The binder covers a surface of strands and loops on a C-type lysozyme inhibitor domain-containing protein from Sphingomonadaceae, where small side chains lie among acidic residues and a lysine. The binder is an antibody Fv, numbered sequentially along each chain. Nothing here is measured in a laboratory: structures and outcomes alike are computed predictions.

Target: MASTTVTLTGCGQDTGTDGAENTIVENVQVTLPPSIKASHPYRCEDNSVVTIDFLSDDVTINLRSEGTISQLKAPAPGEAFTDGKHTVAGDEAAIELTRPGKKPQTCKM

Starting design: VH: QVQLVQSGAEVKKPGASVKVSCKGSGYTFTDHYMHWVRQAPGQRLEWIGEIDPELDVTKYNQKFKGRVTLTVDISASTAYMELSSLRSEDTAVYYCAREVDVPIYGMLGIWGQGTLVTVSS VL: DVVMTQSPLSLPVTPGEPASISCRSSQSNKKSIGRNKVNWYLQKPGQSPQLLIYGNSNRASGVPDRFSGSGSGTDFTLKISRVEAEDVGVYYCMQRDLKSWTFGQGTKVEIK

Co-folded model of the target and the binder:
């Protein structure tokens, strides 16, 4: 994730910092929280089901497995997603999923 | 120490079948996929397929689908590759190879010694 | 149907000199997640293949640091900074997708 952390002060009408008075206002880039772009269930080779939320930033997913939600990151778009315990790779229709205590598995939509 | 030991060389006639074994030792057999790869004389390596010994799930190179069957005997820690309807171009060294723990890229880090299968009349 | 094309196919080298092997994939799968990566194998004379590099650039355990890999998209390179006599053999690149594993033609490295 190459996110520029930017705080937009006063989103909407409560901004006390209009740009006109603040020539000293640094060049602030606003990064909105990523939204879910797509969400798909997958059936794995052991018949378990996981659900993956693909976020709009293209470098974050939520992996919903066995009642828990894990957020996985990719170092750049197109790279595998991981949190150090889980890994998701493959393609949109069929992923390769690694979970703690399990061999990597193919999971299909 | 992890080892894969394969059955000995075979000579077969066209139209016959061959079954090559691969015994794994030094690890928990069901924890790792087993792959089969062949190499005809002077030719590149060619992937045949893989099997998950735990779930008994197979994937095959489309070139061999319909002629190859991968199986395991978990109690013997042994994988098998059977190739049927043999032709002279199936003459090759057949390798088993085990994946190592890199979940994304498919690393074949442990290889058997190879089994020469010769198909001739 | 990915085709992996290596060059050169024959590479005579003088010991102590660098060597470079190129591998090109016939397609880049833009929908692929973490799969546009190449592994490199060495098959020494009379031996089984051995893994050298995985995921483009990571050395396998026990592989000397004179071996390095790089690449992105469809173009990948294996380099040997100083070739030694034990480095002779055939080098293969390999790319995997969910359906198949595809090896290049091989590059035969030999001492001239």
């Amino acid at each position: 994730m190459a996110s520029t952390t930017v705080t937009l002060t006063g989103c909407g009408q409560d901004t006390g910092t209009d740009g006109a008075e603040n020539t000293i206002v640094e060049n602030v880039q606003v990064t909105l929280p990523p939204s879910i772009k797509a969400s798909h269930p997958y059936r794995c080779e052991d018949n378990s089901v996981v659900t993956i939320d693909f976020l709009s930033d293209d470098v974050t997913i939520n992996l919903r497995s066995e009642g828990t939600i894990s957020q996985l990151k990719a170092p750049a778009p197109g790279e595998a997603f991981t949190d150090g315990k889980h890994t998701v790779a493959g393609d949109e229709a069929a992923i390769e999923l690694t979970r703690p205590g399990k061999k990597p598995q193919t999971c299909k939509m | 120490q992890v080892q894969l030991v394969q059955s000995g060389a075979e000579v077969k006639k066209p139209g016959a079948s061959v079954k090559v074994s691969c015994k794994g030792s030094g690890y928990t057999f069901t924890d790792h996929y087993m792959h089969w790869v062949r190499q005809a004389p002077g030719q590149r390596l060619e992937w045949i397929g893989e099997i998950d010994p735990e779930l008994d799930v197979t994937k095959y190179n489309q070139k061999f689908k319909g002629r190859v069957t991968l199986t395991v005997d978990i109690s013997a820690s042994t994988a098998y590759m059977e190739l049927s309807s043999l032709r002279s171009e199936d003459t090759a060294v057949y390798y088993c190879a085990r994946e190592v723990d890199v979940p994304i890229y498919g690393m074949l880090g442990i290889w058997g010694q190879g089994t020469l299968v010769t198909v001739s009349s | 149907d990915v085709v992996m094309t290596q060059s050169p196919l024959s590479l005579p080298v003088t010991p102590g000199e660098p060597a470079s092997i190129s591998c090109r994939s016939s397609q880049s799968n833009k929908k692929s997640i973490g799969r546009n990566k190449v592994n490199w194998y060495l098959q020494k004379p009379g031996q089984s293949p051995q893994l050298l590099i995985y995921g483009n650039s990571n050395r396998a355990s026990g592989v000397p640091d004179r071996f390095s890999g790089s690449g992105s998209g469809t173009d990948f390179t294996l380099k040997i900074s100083r070739v030694e006599a034990e480095d002779v053999g055939v080098y293969y690149c390999m790319q995997r997708d969910l359906k198949s594993w595809t090896f290049g033609q091989g590059t035969k490295v030999e001492i001239k």

Initially, heavy D52 and E54 form salt bridges with target K103, while light I33 rests against target F81, A89 and G90. Each candidate is made from the incumbent, the best design so far, and compared with it.

## Candidate 1

What follows from G to S at heavy position 106 and L to A at light position 98?

Result: The candidate ranks higher and becomes the incumbent. Heavy 106 has no steady contact before or after. The shortened light 98 leaves target A94 and only grazes D91, and heavy I104 loses target A89. These contacts do not explain the gain.

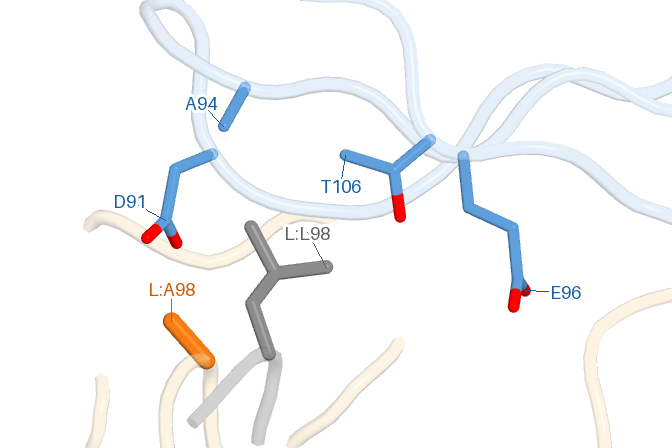
Light L98A near target D91, A94 and E96, with the old side chain gray, the new orange and target residues blue. Dashes in these pictures mark polar contacts in a single prediction; the text follows the consensus of the predictions, so the two can differ.

## Candidate 2

How do N to D at light position 29 and R to G at light position 35 fare?

Result: They rank far lower, with no reliable pose. Glycine cannot keep light R35's salt bridge to target E96, and light D29 may be repelled by nearby target D91. Either could contribute.

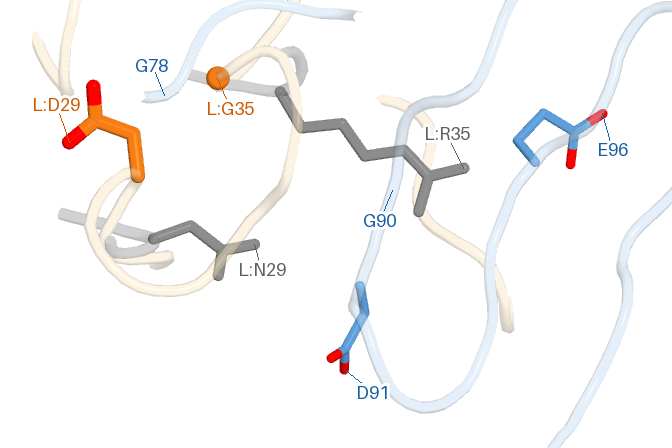
Light R35G and N29D with target G90, D91 and E96.

## Candidate 3

What about Y to H at heavy position 33 and L to W at heavy position 55?

Result: This pair ranks lower. Heavy Y33 lies against target K103 and P104 and hydrogen-bonds to the latter's backbone, whereas histidine only brushes them. Tryptophan keeps leucine's contacts with target E45 and D46, but heavy K59 loses its salt bridge to target E45.

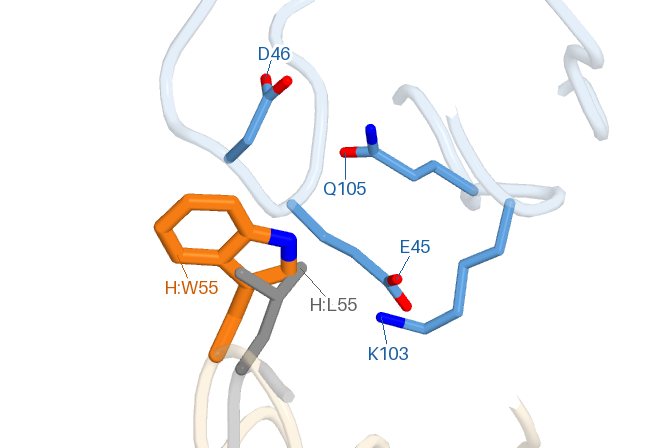
Heavy L55W beside target E45 and D46.

## Candidate 4

Where do Y to D at heavy position 33 and K to T at heavy position 59 land?

Result: The design ranks far lower and cannot be placed confidently. Likely costs include the tyrosine's contacts, along with heavy K59's salt bridge to target E45 and hydrogen bond to target T106.

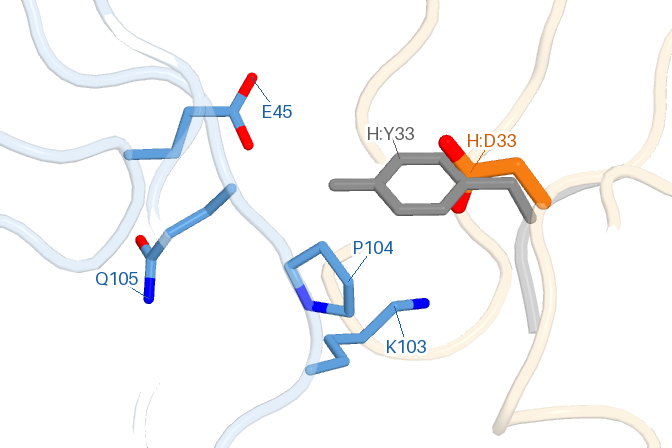
Heavy Y33D with target E45, K103 and P104.

## Candidate 5

What happens with Y to L at heavy position 33 and I to Y at light position 33?

Result: It ranks lower. Light Y33 keeps the backbone hydrogen bond to target G90 and reaches target F54 and D91. Heavy L33 hardly meets target K103 and loses the bond to target P104, which may outweigh the added packing.

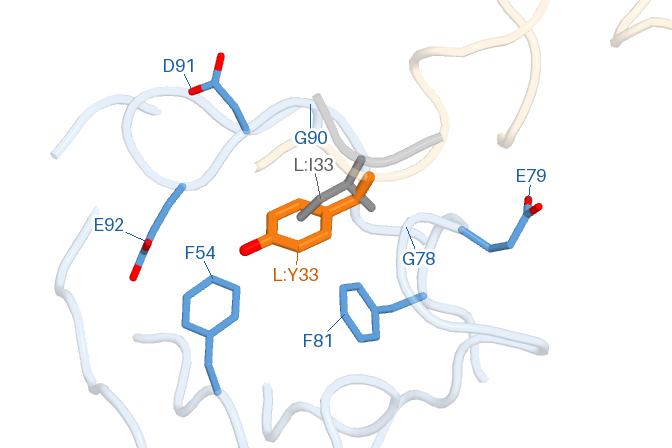
Light I33Y among target F54, F81, G90 and D91.

## Candidate 6

How do I to L at heavy position 104 and I to P at light position 33 compare?

Result: Together they rank lower. Heavy 104 shifts from target A80 and T87 to T82. Light P33 loses both close packing and the backbone bond to target G90, plausibly because proline lacks an amide hydrogen and constrains the loop.

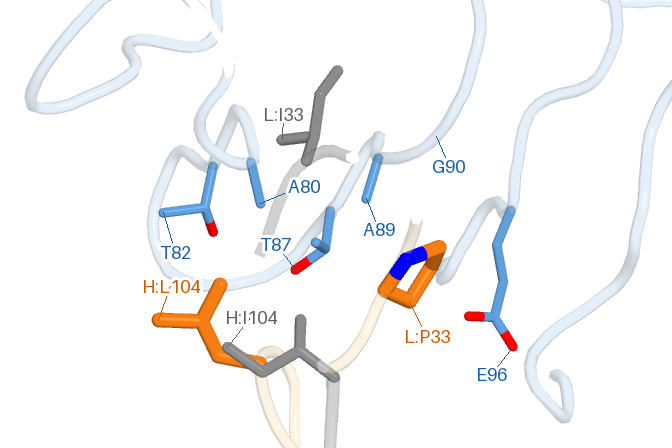
Light I33P and heavy I104L near target T82, T87 and G90, with the old binder overlaid on the new pose.

## Candidate 7

What comes of E to R at heavy position 99 and A to L at light position 98?

Result: This design ranks higher, and both swaps carry forward. Heavy 99, previously without a steady partner, forms a salt bridge with target E96. The restored light L98 lies against target A94, I95 and E96. Matching charges is a plausible reason, though neither swap is tested alone on this incumbent.

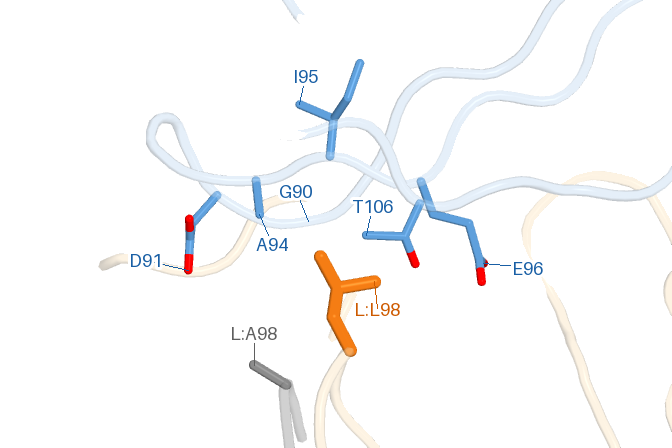
Light A98L beside target A94, I95 and E96.

## Candidate 8

What about Y to F at heavy position 33, D to S at heavy position 52 and I to P at light position 33?

Result: The trio ranks far lower, without a dependable pose. Phenylalanine lacks tyrosine's hydrogen-bonding hydroxyl, serine lacks the charge that pairs with target K103, and proline may again disrupt the bond to target G90.

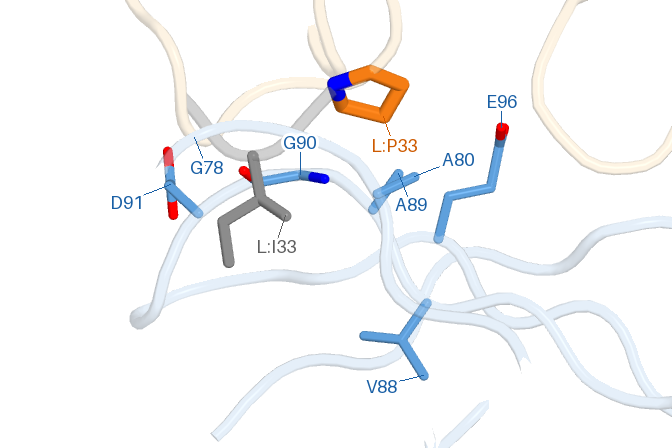
Light I33P near target A89, G90 and D91, overlaid on the earlier design's pose.

## Candidate 9

How does the heavy chain take T to R at position 30, D to L at position 52 and E to V at position 54?

Result: The candidate ranks far lower, and its placement is uncertain. All three original residues hold target K103, through a backbone hydrogen bond and two salt bridges. Removing both acids while adding a positive charge probably leaves that lysine poorly accommodated.

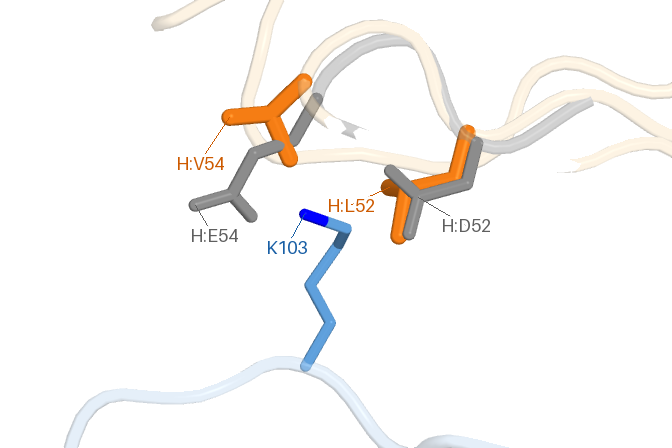
Heavy D52L and E54V with target K103, overlaid on the earlier design's pose.

## Candidate 10

What do V to L at heavy position 57 and R to L at light position 35 do?

Result: The ranking is about level, so the incumbent stays. Heavy 57 still meets target E45. Light R35 has no steady contact in this incumbent, while leucine covers target A89 and G90. Losses elsewhere, including light I33's contact with target A89, may offset that.

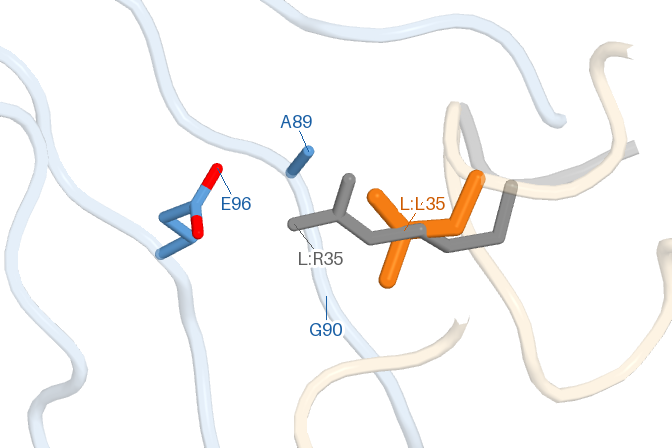
Light R35L with target A89, G90 and E96.

## Candidate 11

Where do V to I at heavy position 57, I to P at heavy position 104 and R to L at light position 35 land?

Result: They rank higher, making a new incumbent. Heavy I57 still touches target E45, and light L35 again gains target A89 and G90. Heavy P104 retains target A80 and T87, while neighbouring heavy P103 gains target T87 and T98. Proline may settle the loop, but its contribution is not isolated.

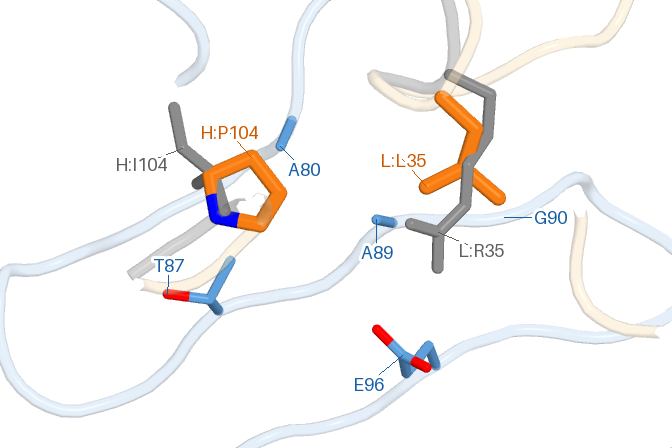
Heavy I104P and light R35L with target A80, T87, A89 and G90.

## Candidate 12

What follows from T to V at heavy position 30 and R to K at heavy position 99?

Result: The rank hardly moves, and neither swap is kept. Heavy 30 bonds to target K103 through its backbone, which valine preserves, and lysine maintains the salt bridge to target E96.

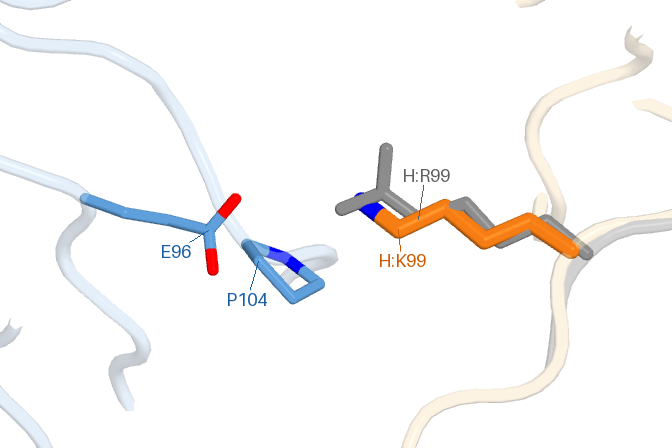
Heavy R99K near target E96 and P104.

## Candidate 13

How do Y to L at heavy position 33 and L to G at heavy position 55 fare?

Result: The pair ranks lower. Heavy L33 still touches target K103 but loses the hydrogen bond to target P104. Glycine, lacking a side chain, gives up the packing against target E45 and D46.

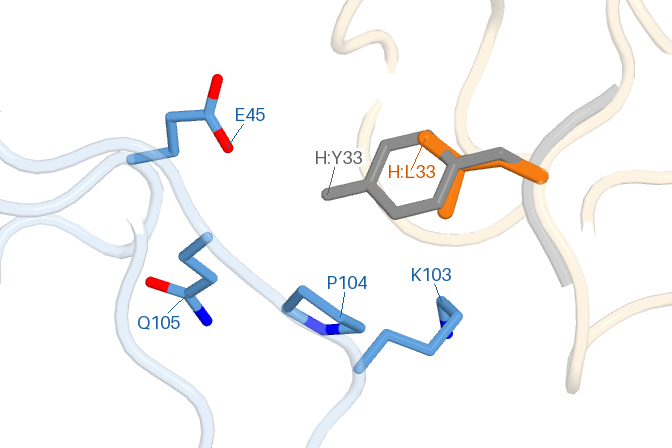
Heavy Y33L beside target K103 and P104.

## Candidate 14

What happens with H to Y at heavy position 32 and N to H at light position 29?

Result: It roughly ties with the incumbent, which remains. Before and after, heavy 32 only skims target K103 and light 29 has no steady partner.

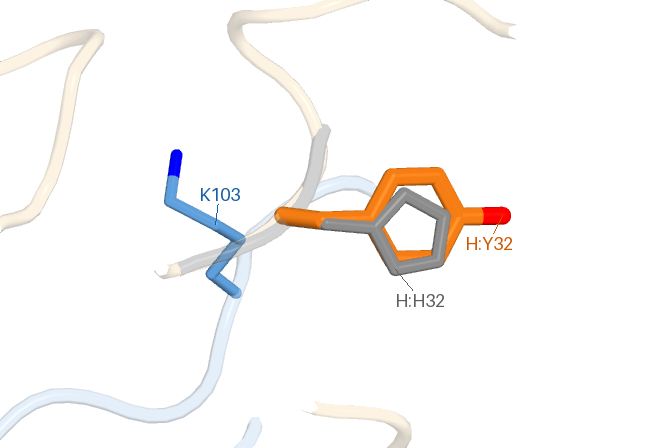
Heavy H32Y near target K103.

## Candidate 15

What about D to Y at heavy position 52, I to K at heavy position 57 and L to N at light position 35?

Result: This combination ranks far lower. Heavy Y52 touches target K103, but that lysine loses both salt bridges and its bond to heavy T30, probably the main cost. Heavy K57 still meets target E45, while light N35 keeps target G90 and loses A89.

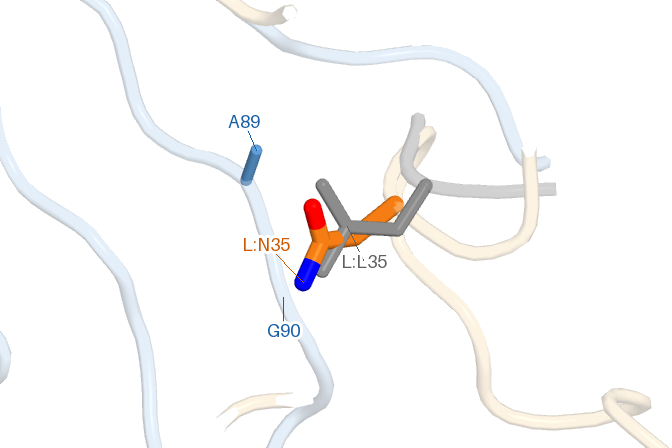
Light L35N with target A89 and G90.

## Candidate 16

What comes of E to D at heavy position 54, S to Y at heavy position 106 and I to L at light position 33?

Result: The design ranks far lower. Heavy D54 and light L33 preserve their predecessors' contacts. Heavy 106 goes from grazing target E96 to pressing against target E96 and P104 and hydrogen-bonding to target T98. However, heavy R99 loses its salt bridge to target E96, suggesting that the ring displaces a more valuable interaction.

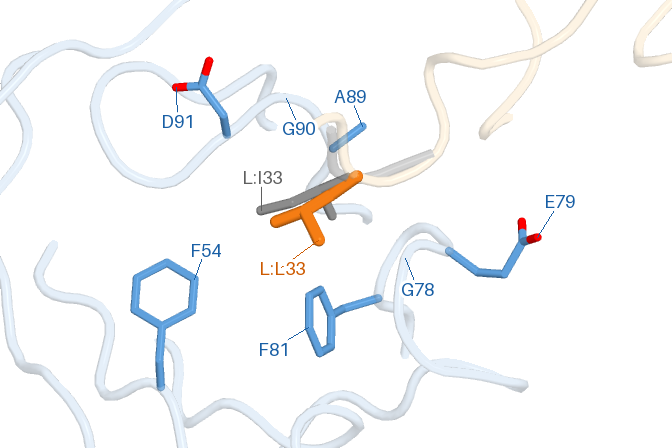
Light I33L among target G78, F81, A89, G90 and D91.

## Candidate 17

How do H to Q at heavy position 32 and R to Y at heavy position 99 compare?

Result: They rank far lower. Heavy 32 stays marginal, while heavy 99 trades its salt bridge with target E96 for contact with target P104. Light I33 also loses packing against target A89 and G90. The missing charge is a likely cause.

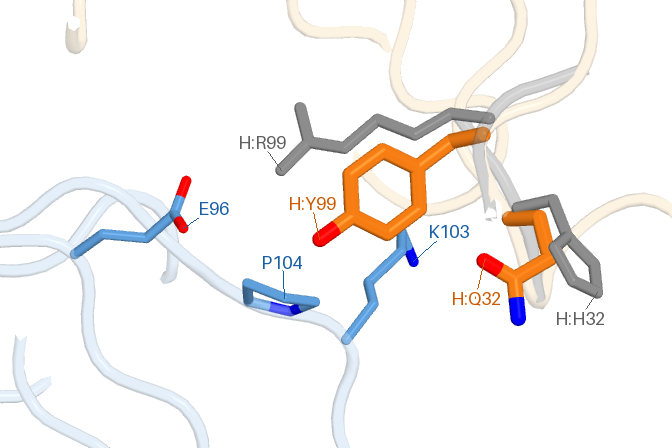
Heavy R99Y and H32Q with target E96, K103 and P104.

## What the predictions favor

Candidate 11 is the best overall, ranking far higher than the start with a confidently predicted interface. It carries heavy V57I, E99R, I104P and G106S, plus light R35L.

Final design: VH: QVQLVQSGAEVKKPGASVKVSCKGSGYTFTDHYMHWVRQAPGQRLEWIGEIDPELDITKYNQKFKGRVTLTVDISASTAYMELSSLRSEDTAVYYCARRVDVPPYSMLGIWGQGTLVTVSS VL: DVVMTQSPLSLPVTPGEPASISCRSSQSNKKSIGLNKVNWYLQKPGQSPQLLIYGNSNRASGVPDRFSGSGSGTDFTLKISRVEAEDVGVYYCMQRDLKSWTFGQGTKVEIK

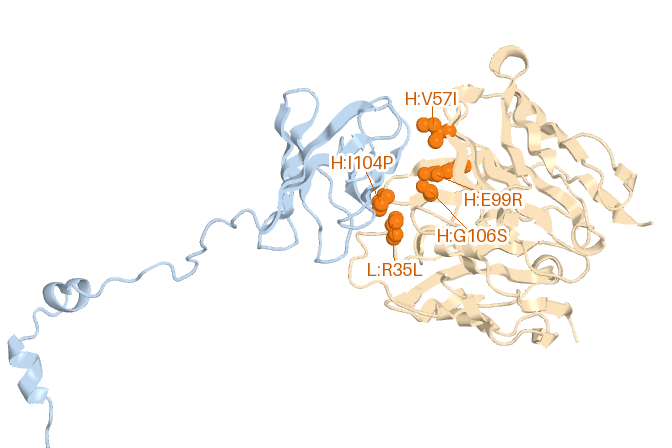
The final complex, with the target pale blue, the binder pale orange and side chains that differ from the start as orange spheres.

Because swaps come in groups, preferences at single positions are inferences. The predictions favor matched charges: acids at heavy 52 and 54 for target K103, and arginine or lysine at heavy 99 for target E96. Heavy K59, light K37 and light R96 add salt bridges to target E45, E79 and E96 respectively.

Around these, they favor tyrosine at heavy 33 for its hydrogen bond, and nonpolar packing from heavy L55 and I57, heavy P103 and P104, and light I33, L35 and L98. Heavy 30, heavy 32 and light 29 appear more tolerant. The changes to avoid are stripping the acids around target K103, replacing heavy Y33, putting proline at light 33, and placing aromatic rings at heavy 99 or 106, where new contacts come with the loss of a salt bridge.